# Nanobody substitutions against a prefoldin beta-like protein

The target is a prefoldin beta-like protein, a relative of the beta subunits of the chaperone prefoldin. Its site is formed by helices and the short strands that lie next to them.

Target sequence: MADQRAHMQSLTDEYQGLQTELTTLISARQKLESQQQENASVKKEFKDLDDDAKIYKLVGPVLLKQETSEAKSTVEGRLEYIEKEIKRIEESIKGIQEKSEGKKMQIMQLQNQMQPAQP

Starting nanobody (VHH) sequence: DVQLVESGGGLVQPGGSLRLSCAASGDGAKYYLMGWYRQAPGKQRELVATITDGGIINYADSVKGRFTISRDNAKNTVYLQMNSLRPEDTAVYYCNAHLTLVPGILREYWGQGTLVTVSS

This is the structural model for those sequences.
Amino acid sequence: MADQRAHMQSLTDEYQGLQTELTTLISARQKLESQQQENASVKKEFKDLDDDAKIYKLVGPVLLKQETSEAKSTVEGRLEYIEKEIKRIEESIKGIQEKSEGKKMQIMQLQNQMQPAQP
Amino acid sequence: DVQLVESGGGLVQPGGSLRLSCAASGDGAKYYLMGWYRQAPGKQRELVATITDGGIINYADSVKGRFTISRDNAKNTVYLQMNSLRPEDTAVYYCNAHLTLVPGILREYWGQGTLVTVSS
């Protein structure tokens, strides 16, 4: 029946799309995990940041002295963003993995219906 | 805490050579700018040489052609090869490094200094 072939093709296309999306998310996670490892070193140095710390903003090749309170706000915001994005991406990966397993099972069930095999 | 540890200073005759090293602490730490400054007795601290993580180098005019700065990014170490030393190069040499806290925001650190004496 042509409907079973079309349904199989649709499920296969959806499964392939999920695998492509998963690959993209895994690459994004790896990039953010590398930044998070760098953040661990920054958090140590940030903990003892005091009034006499010399902080600079890099604008092209130029170093501009920056107020510690403004730099602290900027750094804290960037560190929190990276942590939040890793959590979001990990939740998305889990969701895609669950959907992918579901599509795989639907494909297997439909293959069973289309081919007589031992029960 | 970040620590910058200099080594290689000492007493040398005019025309001699020394190689300074400075290791910056921190696994995974990234340093944008590393370099050397010096301070002779009774004088202000002055730039000698700097090098960025991308290899852009700047020298003071007084040392061009005689000193060579280099760095090993994997070891977070900066070097200063000092050739054709003159008595006026006598100074305490300080390592300077800028730690990248986040892209575009840096924190400056100084080493304790290493004494270079050029004398007969």

All structures and binding changes here are computed predictions, not experimental observations. Numbering runs sequentially along each chain and follows no antibody scheme.

The starting binder works mainly through CDR3, where Gly104, Leu106 and Glu108 pair backbone to backbone with target Leu58, Tyr56 and Lys54, respectively. Each mutant is made from the baseline, the best design so far, and compared with it.

## Ile105Met

The predicted outcome of Ile105Met is no real change in binding. Isoleucine at this CDR3 position rests against target Lys57, whereas methionine reaches target Ile55 on the strand and Ala71 and Thr74 on a helix. In this background, one set of contacts seems to be worth about as much as the other. The starting design remains the baseline.

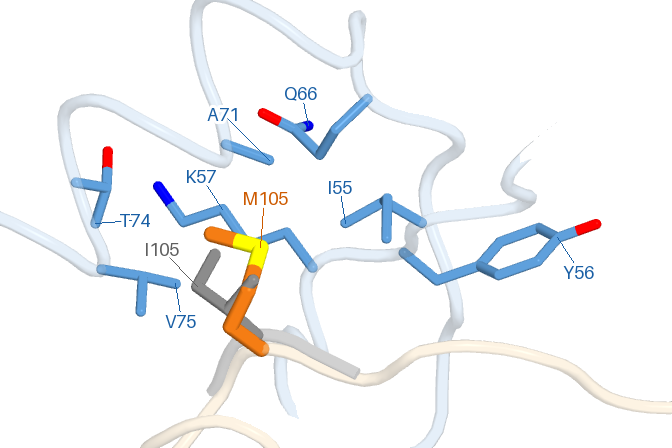
Ile105Met, with the old side chain in gray, the new one in orange and target residues, including Ile55, Lys57, Ala71 and Thr74, in blue. Throughout, dashed lines are the polar contacts of just the one model drawn; a bond that most other predictions lack is treated as absent in the text.

## Gly104Ser + Glu108Asp

Compared with the baseline, Gly104Ser + Glu108Asp produces looser predicted binding. Both original CDR3 residues pair with the target strand, and binder Glu108 also lies against target Tyr56. The mutant cannot be placed reliably on the target, so contacts do not explain the loss and neither substitution can be singled out. Both are dropped.

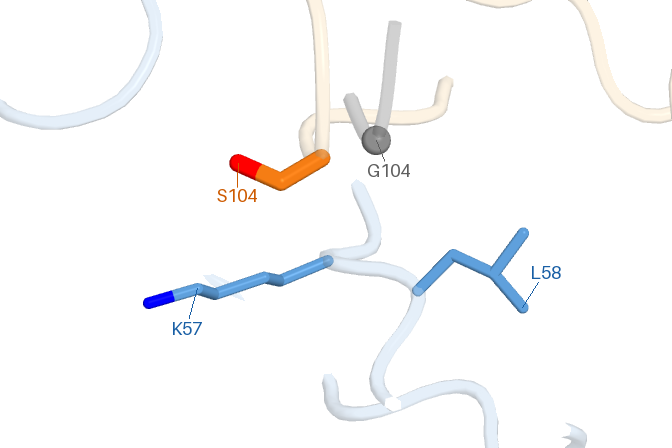
Gly104Ser near target Lys57 and Leu58, with the mutant superimposed on the baseline's pose.

## Gly104Asp

Of the baseline and the Gly104Asp mutant, the better predicted binder is the mutant. Aspartate keeps glycine's backbone hydrogen bond with target Leu58 and adds a salt bridge to target Arg78. This probably helps by tying one CDR3 position to both strand and helix.

Elsewhere, binder Tyr32 and Leu33 meet target Leu63, and binder Leu101 meets target Phe46. Binder Asp1 no longer sits near the like charge of target Glu45, while binder Val2 and Asp27 give up hydrogen bonds to target Glu45 and Ser41. Gly104Asp enters the baseline.

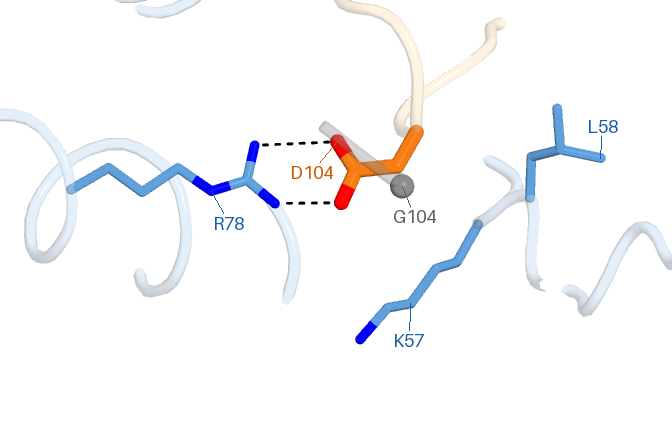
Gly104Asp with target Lys57, Leu58 and Arg78.

## His98Phe + Ile105Met

Our model suggests that His98Phe + Ile105Met enhances recognition of the target. At CDR3 position 98, phenylalanine lies against target Tyr56 and Leu63 as histidine does, but offers them a less polar ring. Binder Ile105 only grazes the target in this baseline, whereas methionine settles among target Phe46, Ile55, Ala71, Thr74 and Val75, a largely nonpolar pocket.

Binder Glu108 gains a hydrogen bond to target Tyr56, and binder Tyr32 and Leu33 leave target Leu63. Filling the pocket is a plausible source of the gain, but this mutant cannot separate the substitutions. Both are carried forward.

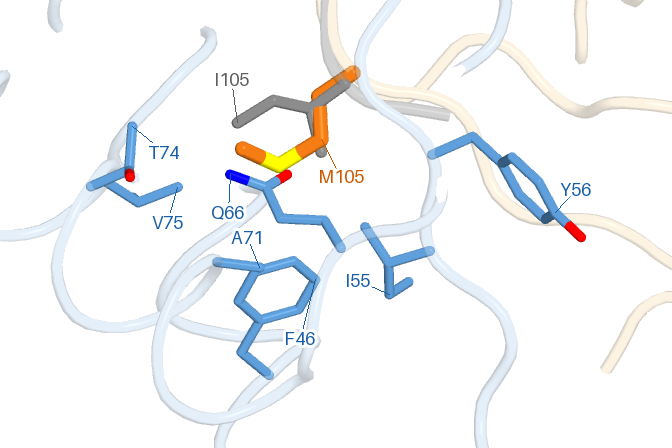
Ile105Met among target Phe46, Ile55, Ala71, Thr74 and Val75.

## Leu99Arg

The computed outcome of Leu99Arg is a gain in binding. Leucine at this CDR3 position has no lasting contact with the target, while arginine forms a salt bridge with target Glu45. Binder Arg107 now pairs with the same glutamate, and binder Leu101 gains contact with target Val42. Positive charge appears to suit this acidic spot on the helix, and Leu99Arg joins the baseline.

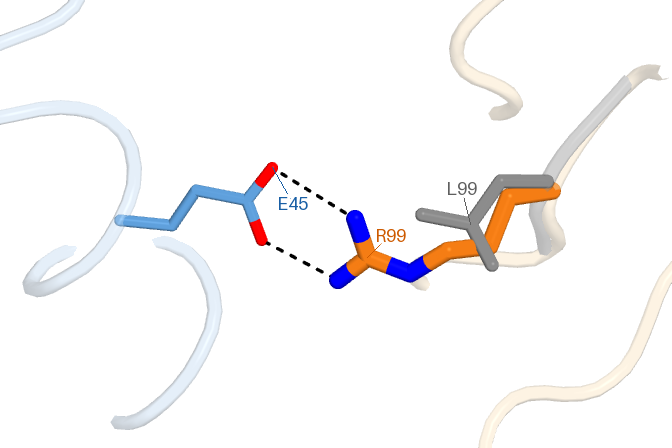
Leu99Arg with target Glu45.

## Asp104Gly

Set against the baseline, Asp104Gly produces looser modelled binding. Glycine preserves the backbone hydrogen bond with target Leu58 but has no side chain to pair with target Arg78. This reversion supports the inference that aspartate's advantage comes from its salt bridge. Binder Asp104 stays.

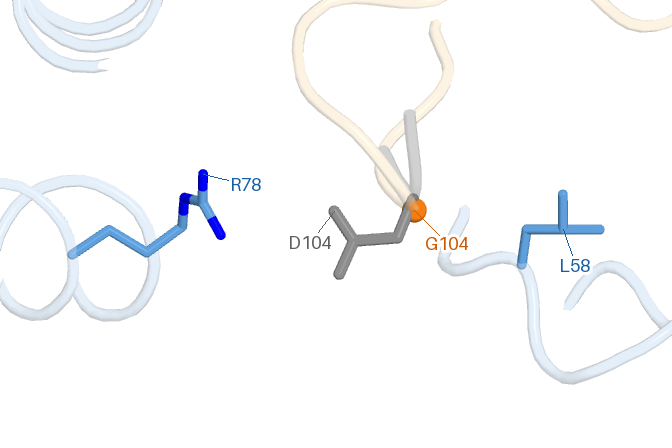
Asp104Gly with target Leu58 and Arg78.

## Met105Phe

Between the baseline and the Met105Phe mutant, the better predicted binder is the baseline, by a wide margin. Phenylalanine still touches target Thr74 and Val75, but exchanges target Phe46, Ile55 and Ala71 for Lys57 and Arg78. The salt bridge from binder Asp104 to target Arg78 also disappears.

The rigid ring probably cannot follow methionine's flexible chain into the pocket. New contacts elsewhere, including a hydrogen bond from binder Arg99 to target Ser41, do not compensate, and methionine is retained.

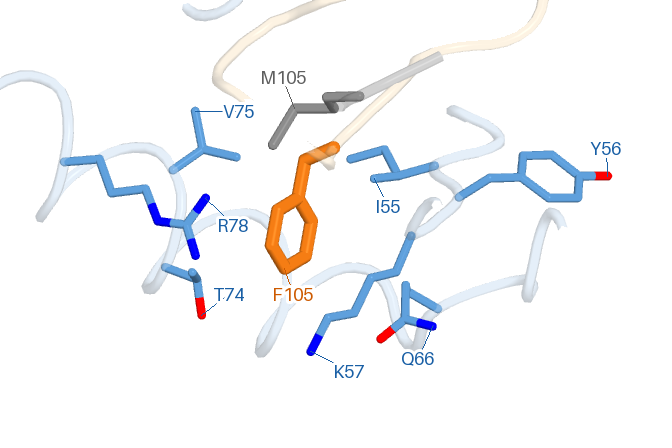
Met105Phe with target Ile55, Lys57, Thr74, Val75 and Arg78.

## Leu106Val

Our model suggests that Leu106Val has little effect on recognition of the target. Backbone pairing with target Tyr56 persists, while the side chain's packing shifts from target Leu63 to Tyr56. Valine is well suited to strands, and either nonpolar residue seems adequate at this CDR3 position. The baseline keeps leucine.

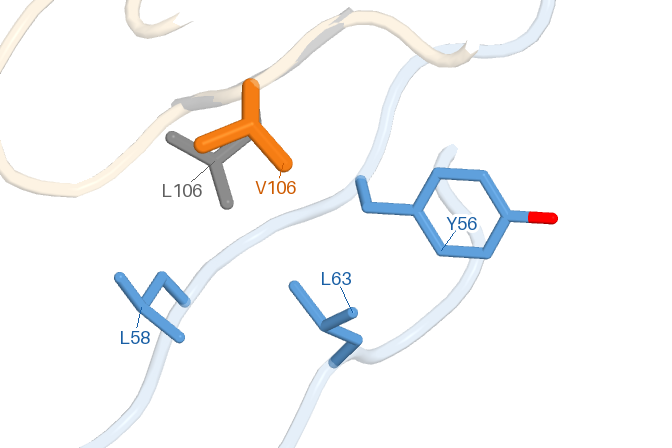
Leu106Val with target Tyr56, Leu58 and Leu63.

## Phe98Leu + Leu101Ile

The predicted outcome of Phe98Leu + Leu101Ile is a large loss of binding. Leucine at binder position 98 still meets target Tyr56 and Leu63. Further along CDR3, Leu101 spans target Val42 and Phe46, but isoleucine holds only Val42. Binder Leu106 also loses touch with target Leu63.

Branching closer to the backbone may keep isoleucine away from target Phe46, although losing the ring at position 98 could matter too. Neither substitution is kept.

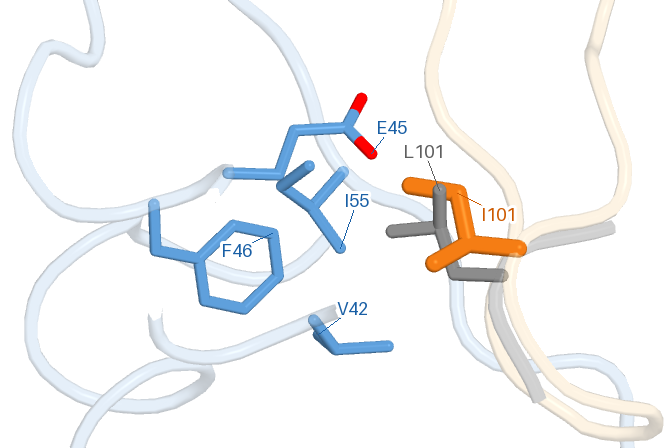
Leu101Ile with target Val42, Glu45, Phe46 and Ile55.

## Phe98Leu + Arg107Tyr

Relative to the baseline, Phe98Leu + Arg107Tyr is expected to bind more loosely. Position 98 again keeps its partners. Tyrosine at CDR3 position 107 retains contact with target Ile55 and adds target Leu49 and Ala53, but forfeits arginine's salt bridge to target Glu45.

Binder Leu106 parts from target Leu63, and binder Glu108 loses its hydrogen bond to target Tyr56. The missing charge is a likely contributor, though either substitution may carry a cost. The baseline is unchanged.

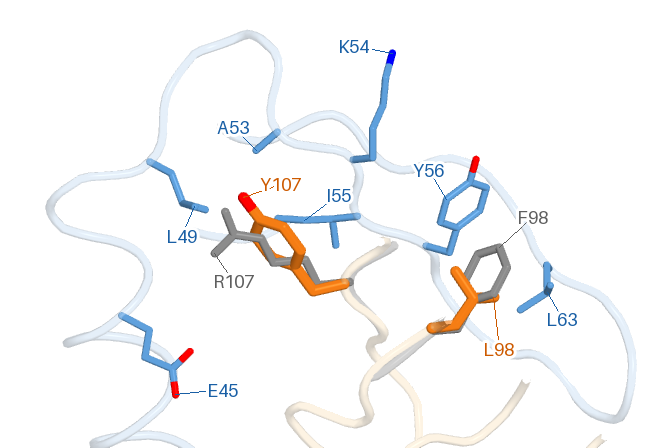
Arg107Tyr and Phe98Leu with target Glu45, Leu49, Ala53, Ile55, Tyr56 and Leu63.

## Arg107Leu

Of the baseline and the Arg107Leu mutant, the baseline is predicted to bind better. Leucine maintains the packing against target Ile55 but cannot form a salt bridge with target Glu45. Since no other contacts change, this suggests that nonpolar contact alone does not replace arginine's charge. Binder Arg107 stays.

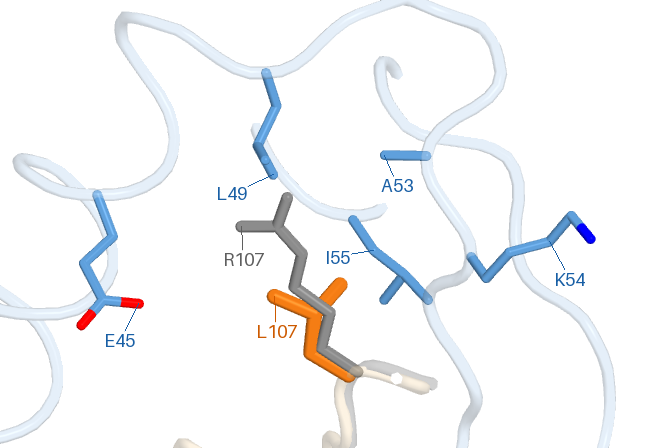
Arg107Leu with target Glu45, Leu49, Ala53, Lys54 and Ile55.

## Met105Ile

Our model suggests that Met105Ile strongly hinders recognition of the target. Isoleucine abandons the pocket of target Phe46, Ile55, Ala71, Thr74 and Val75 and leans on target Lys57. Gains elsewhere, such as a salt bridge from binder Lys30 to target Glu38, do not make up the difference.

This reversion isolates methionine's value in the baseline, where it remains. The same two residues perform about equally in the starting design, so the benefit apparently depends on the surrounding substitutions.

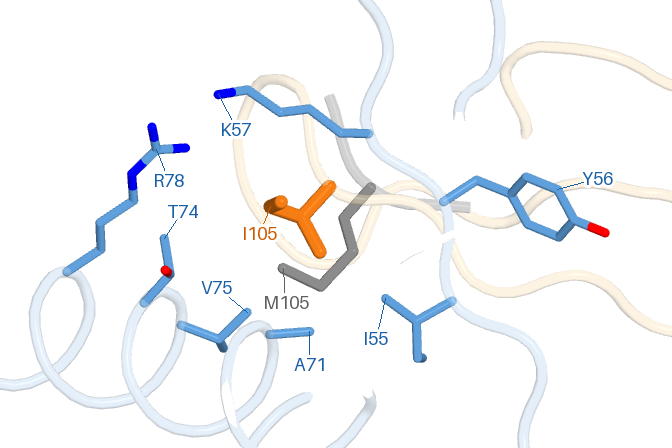
Met105Ile with target Ile55, Lys57, Ala71, Thr74 and Val75.

## Phe98Tyr + Leu101Tyr

The modelled outcome of Phe98Tyr + Leu101Tyr is a large loss of binding. Binder Tyr98 stays against target Tyr56 and Leu63. Binder Tyr101 keeps target Val42 and Phe46, and adds packing and a hydrogen bond with target Glu45.

However, binder Asp104 loses its backbone bond with target Leu58, binder Met105 leaves target Ile55, and binder Glu108 loses its hydrogen bond to target Tyr56. Extra bulk may displace CDR3 from the strand, though this pair alone cannot show which tyrosine is responsible. Both are discarded.

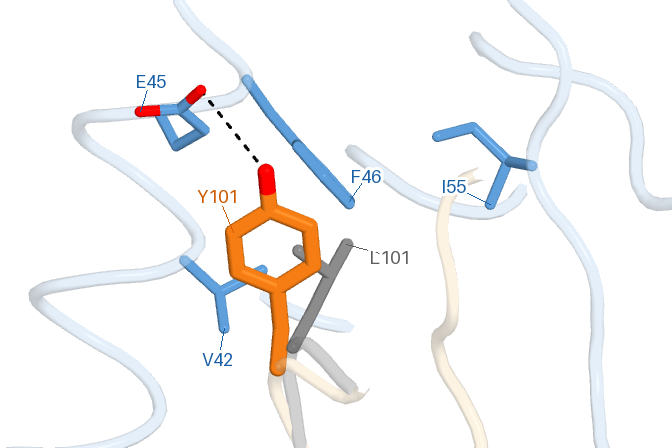
Leu101Tyr with target Val42, Glu45, Phe46 and Ile55.

## Asp104Gly + Leu106Ser

Compared with the baseline, Asp104Gly + Leu106Ser produces much looser predicted binding. Both original residues pair with the target strand, while their side chains engage target Arg78 and Leu63, respectively. No dependable bound arrangement emerges for the mutant, so its contacts are unknown. Asp104Gly is already unfavorable alone, and a small polar serine may add to the cost by removing nonpolar packing. The baseline stands.

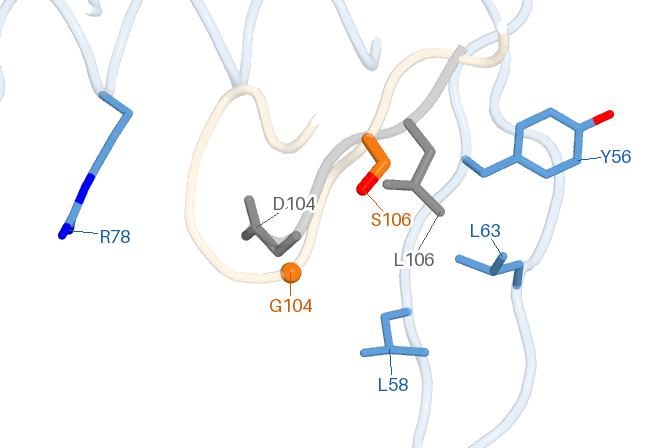
Leu106Ser and Asp104Gly with target Tyr56, Leu58, Leu63 and Arg78.

## Tyr32Leu + Arg107Val

Between the baseline and the Tyr32Leu + Arg107Val mutant, the better computed binder is the baseline. In CDR1, Tyr32 rests on target Leu58, which leucine hardly reaches. Valine at binder position 107 loses the salt bridge to target Glu45 and only brushes target Lys54 and Ile55. Binder Leu106 also loses target Leu63. Both replacements may be too short for their partners, but their shares of the loss are unresolved, and neither is adopted.

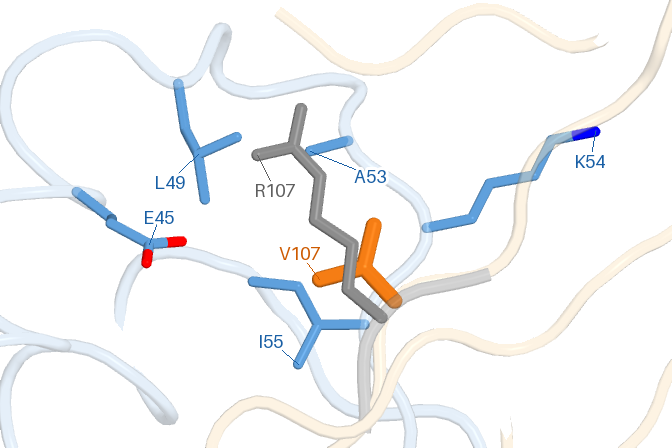
Arg107Val with target Glu45, Leu49, Ala53, Lys54 and Ile55.

## Arg107Asn

Our model suggests that Arg107Asn greatly weakens recognition of the target. Asparagine still touches target Ile55, but this short, neutral side chain cannot reproduce the salt bridge with target Glu45. Binder Val102 also loses target Glu38, and binder Met105 loses target Val75. That wider loosening may explain why asparagine costs more than leucine here. Arginine is retained.

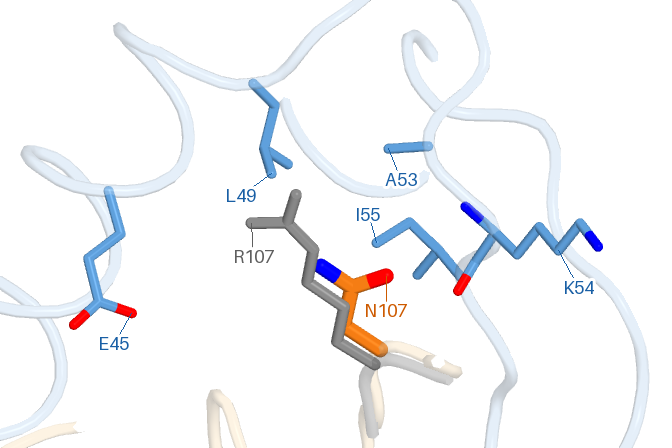
Arg107Asn with target Glu45, Leu49, Ala53, Lys54 and Ile55.

## Leu101Tyr

The predicted outcome of Leu101Tyr is a large loss of binding. Tyrosine keeps target Val42 and trades target Phe46 for packing and a hydrogen bond with target Glu45. As in the double tyrosine mutant, binder Asp104 loses its backbone bond with target Leu58, and binder Met105 loses target Ile55. Leu101Tyr is therefore enough to cause these disruptions, probably because its ring crowds the neighboring part of CDR3 out of place. It is not carried forward.

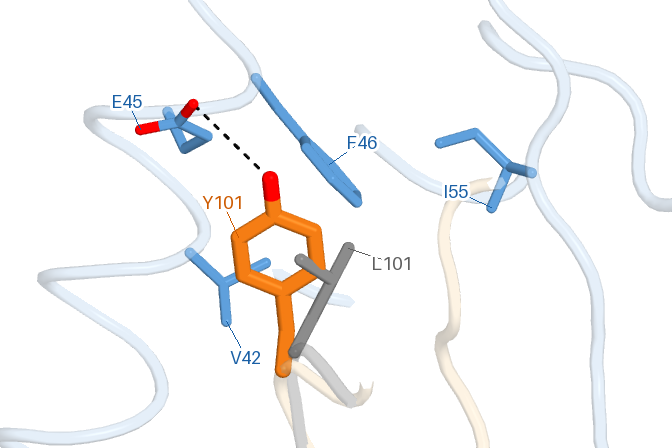
Leu101Tyr beside target Val42, Glu45, Phe46 and Ile55.

## Gly104Asp + His98Phe + Ile105Met + Leu99Arg

The best design overall carries these four CDR3 substitutions. It is predicted to bind far better than the starting nanobody, and its interface is modelled with moderate confidence.

Final sequence: DVQLVESGGGLVQPGGSLRLSCAASGDGAKYYLMGWYRQAPGKQRELVATITDGGIINYADSVKGRFTISRDNAKNTVYLQMNSLRPEDTAVYYCNAFRTLVPDMLREYWGQGTLVTVSS

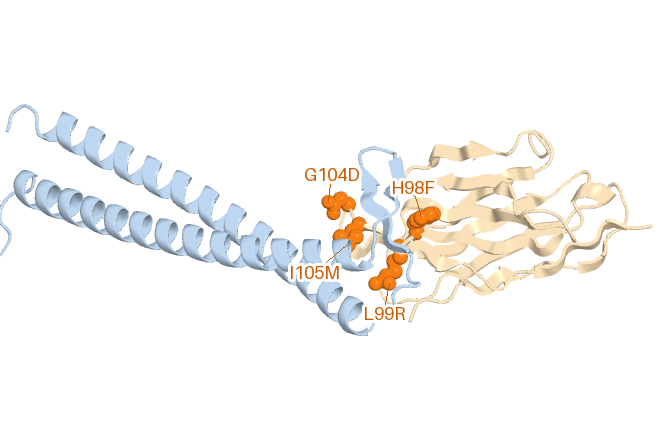
The whole final complex, with the target in pale blue, the binder in pale orange and the side chains that differ from the start as orange spheres.

## What this target wants from a binder

The predictions favor a CDR3 that pairs with the target strand through the backbone of binder positions 104, 106 and 108. Complementary charges support that pairing: aspartate at 104 for target Arg78, and arginines at 99 and 107 for target Glu45.

In that setting, they favor flexible methionine at binder position 105 for the nonpolar pocket between strand and helices, and leucine at 101 against target Val42 and Phe46. Position 106 accepts leucine or valine. Binder Phe98 covers target Tyr56 and Leu63, and binder Tyr32 covers target Leu58, although neither position is tested alone.

The predictions disfavor removing the charge at binder position 104 or 107, replacing Met105 with phenylalanine or isoleucine, and placing tyrosine at 101. A new contact appears to be a poor trade when it costs backbone pairing, pocket packing or an established salt bridge.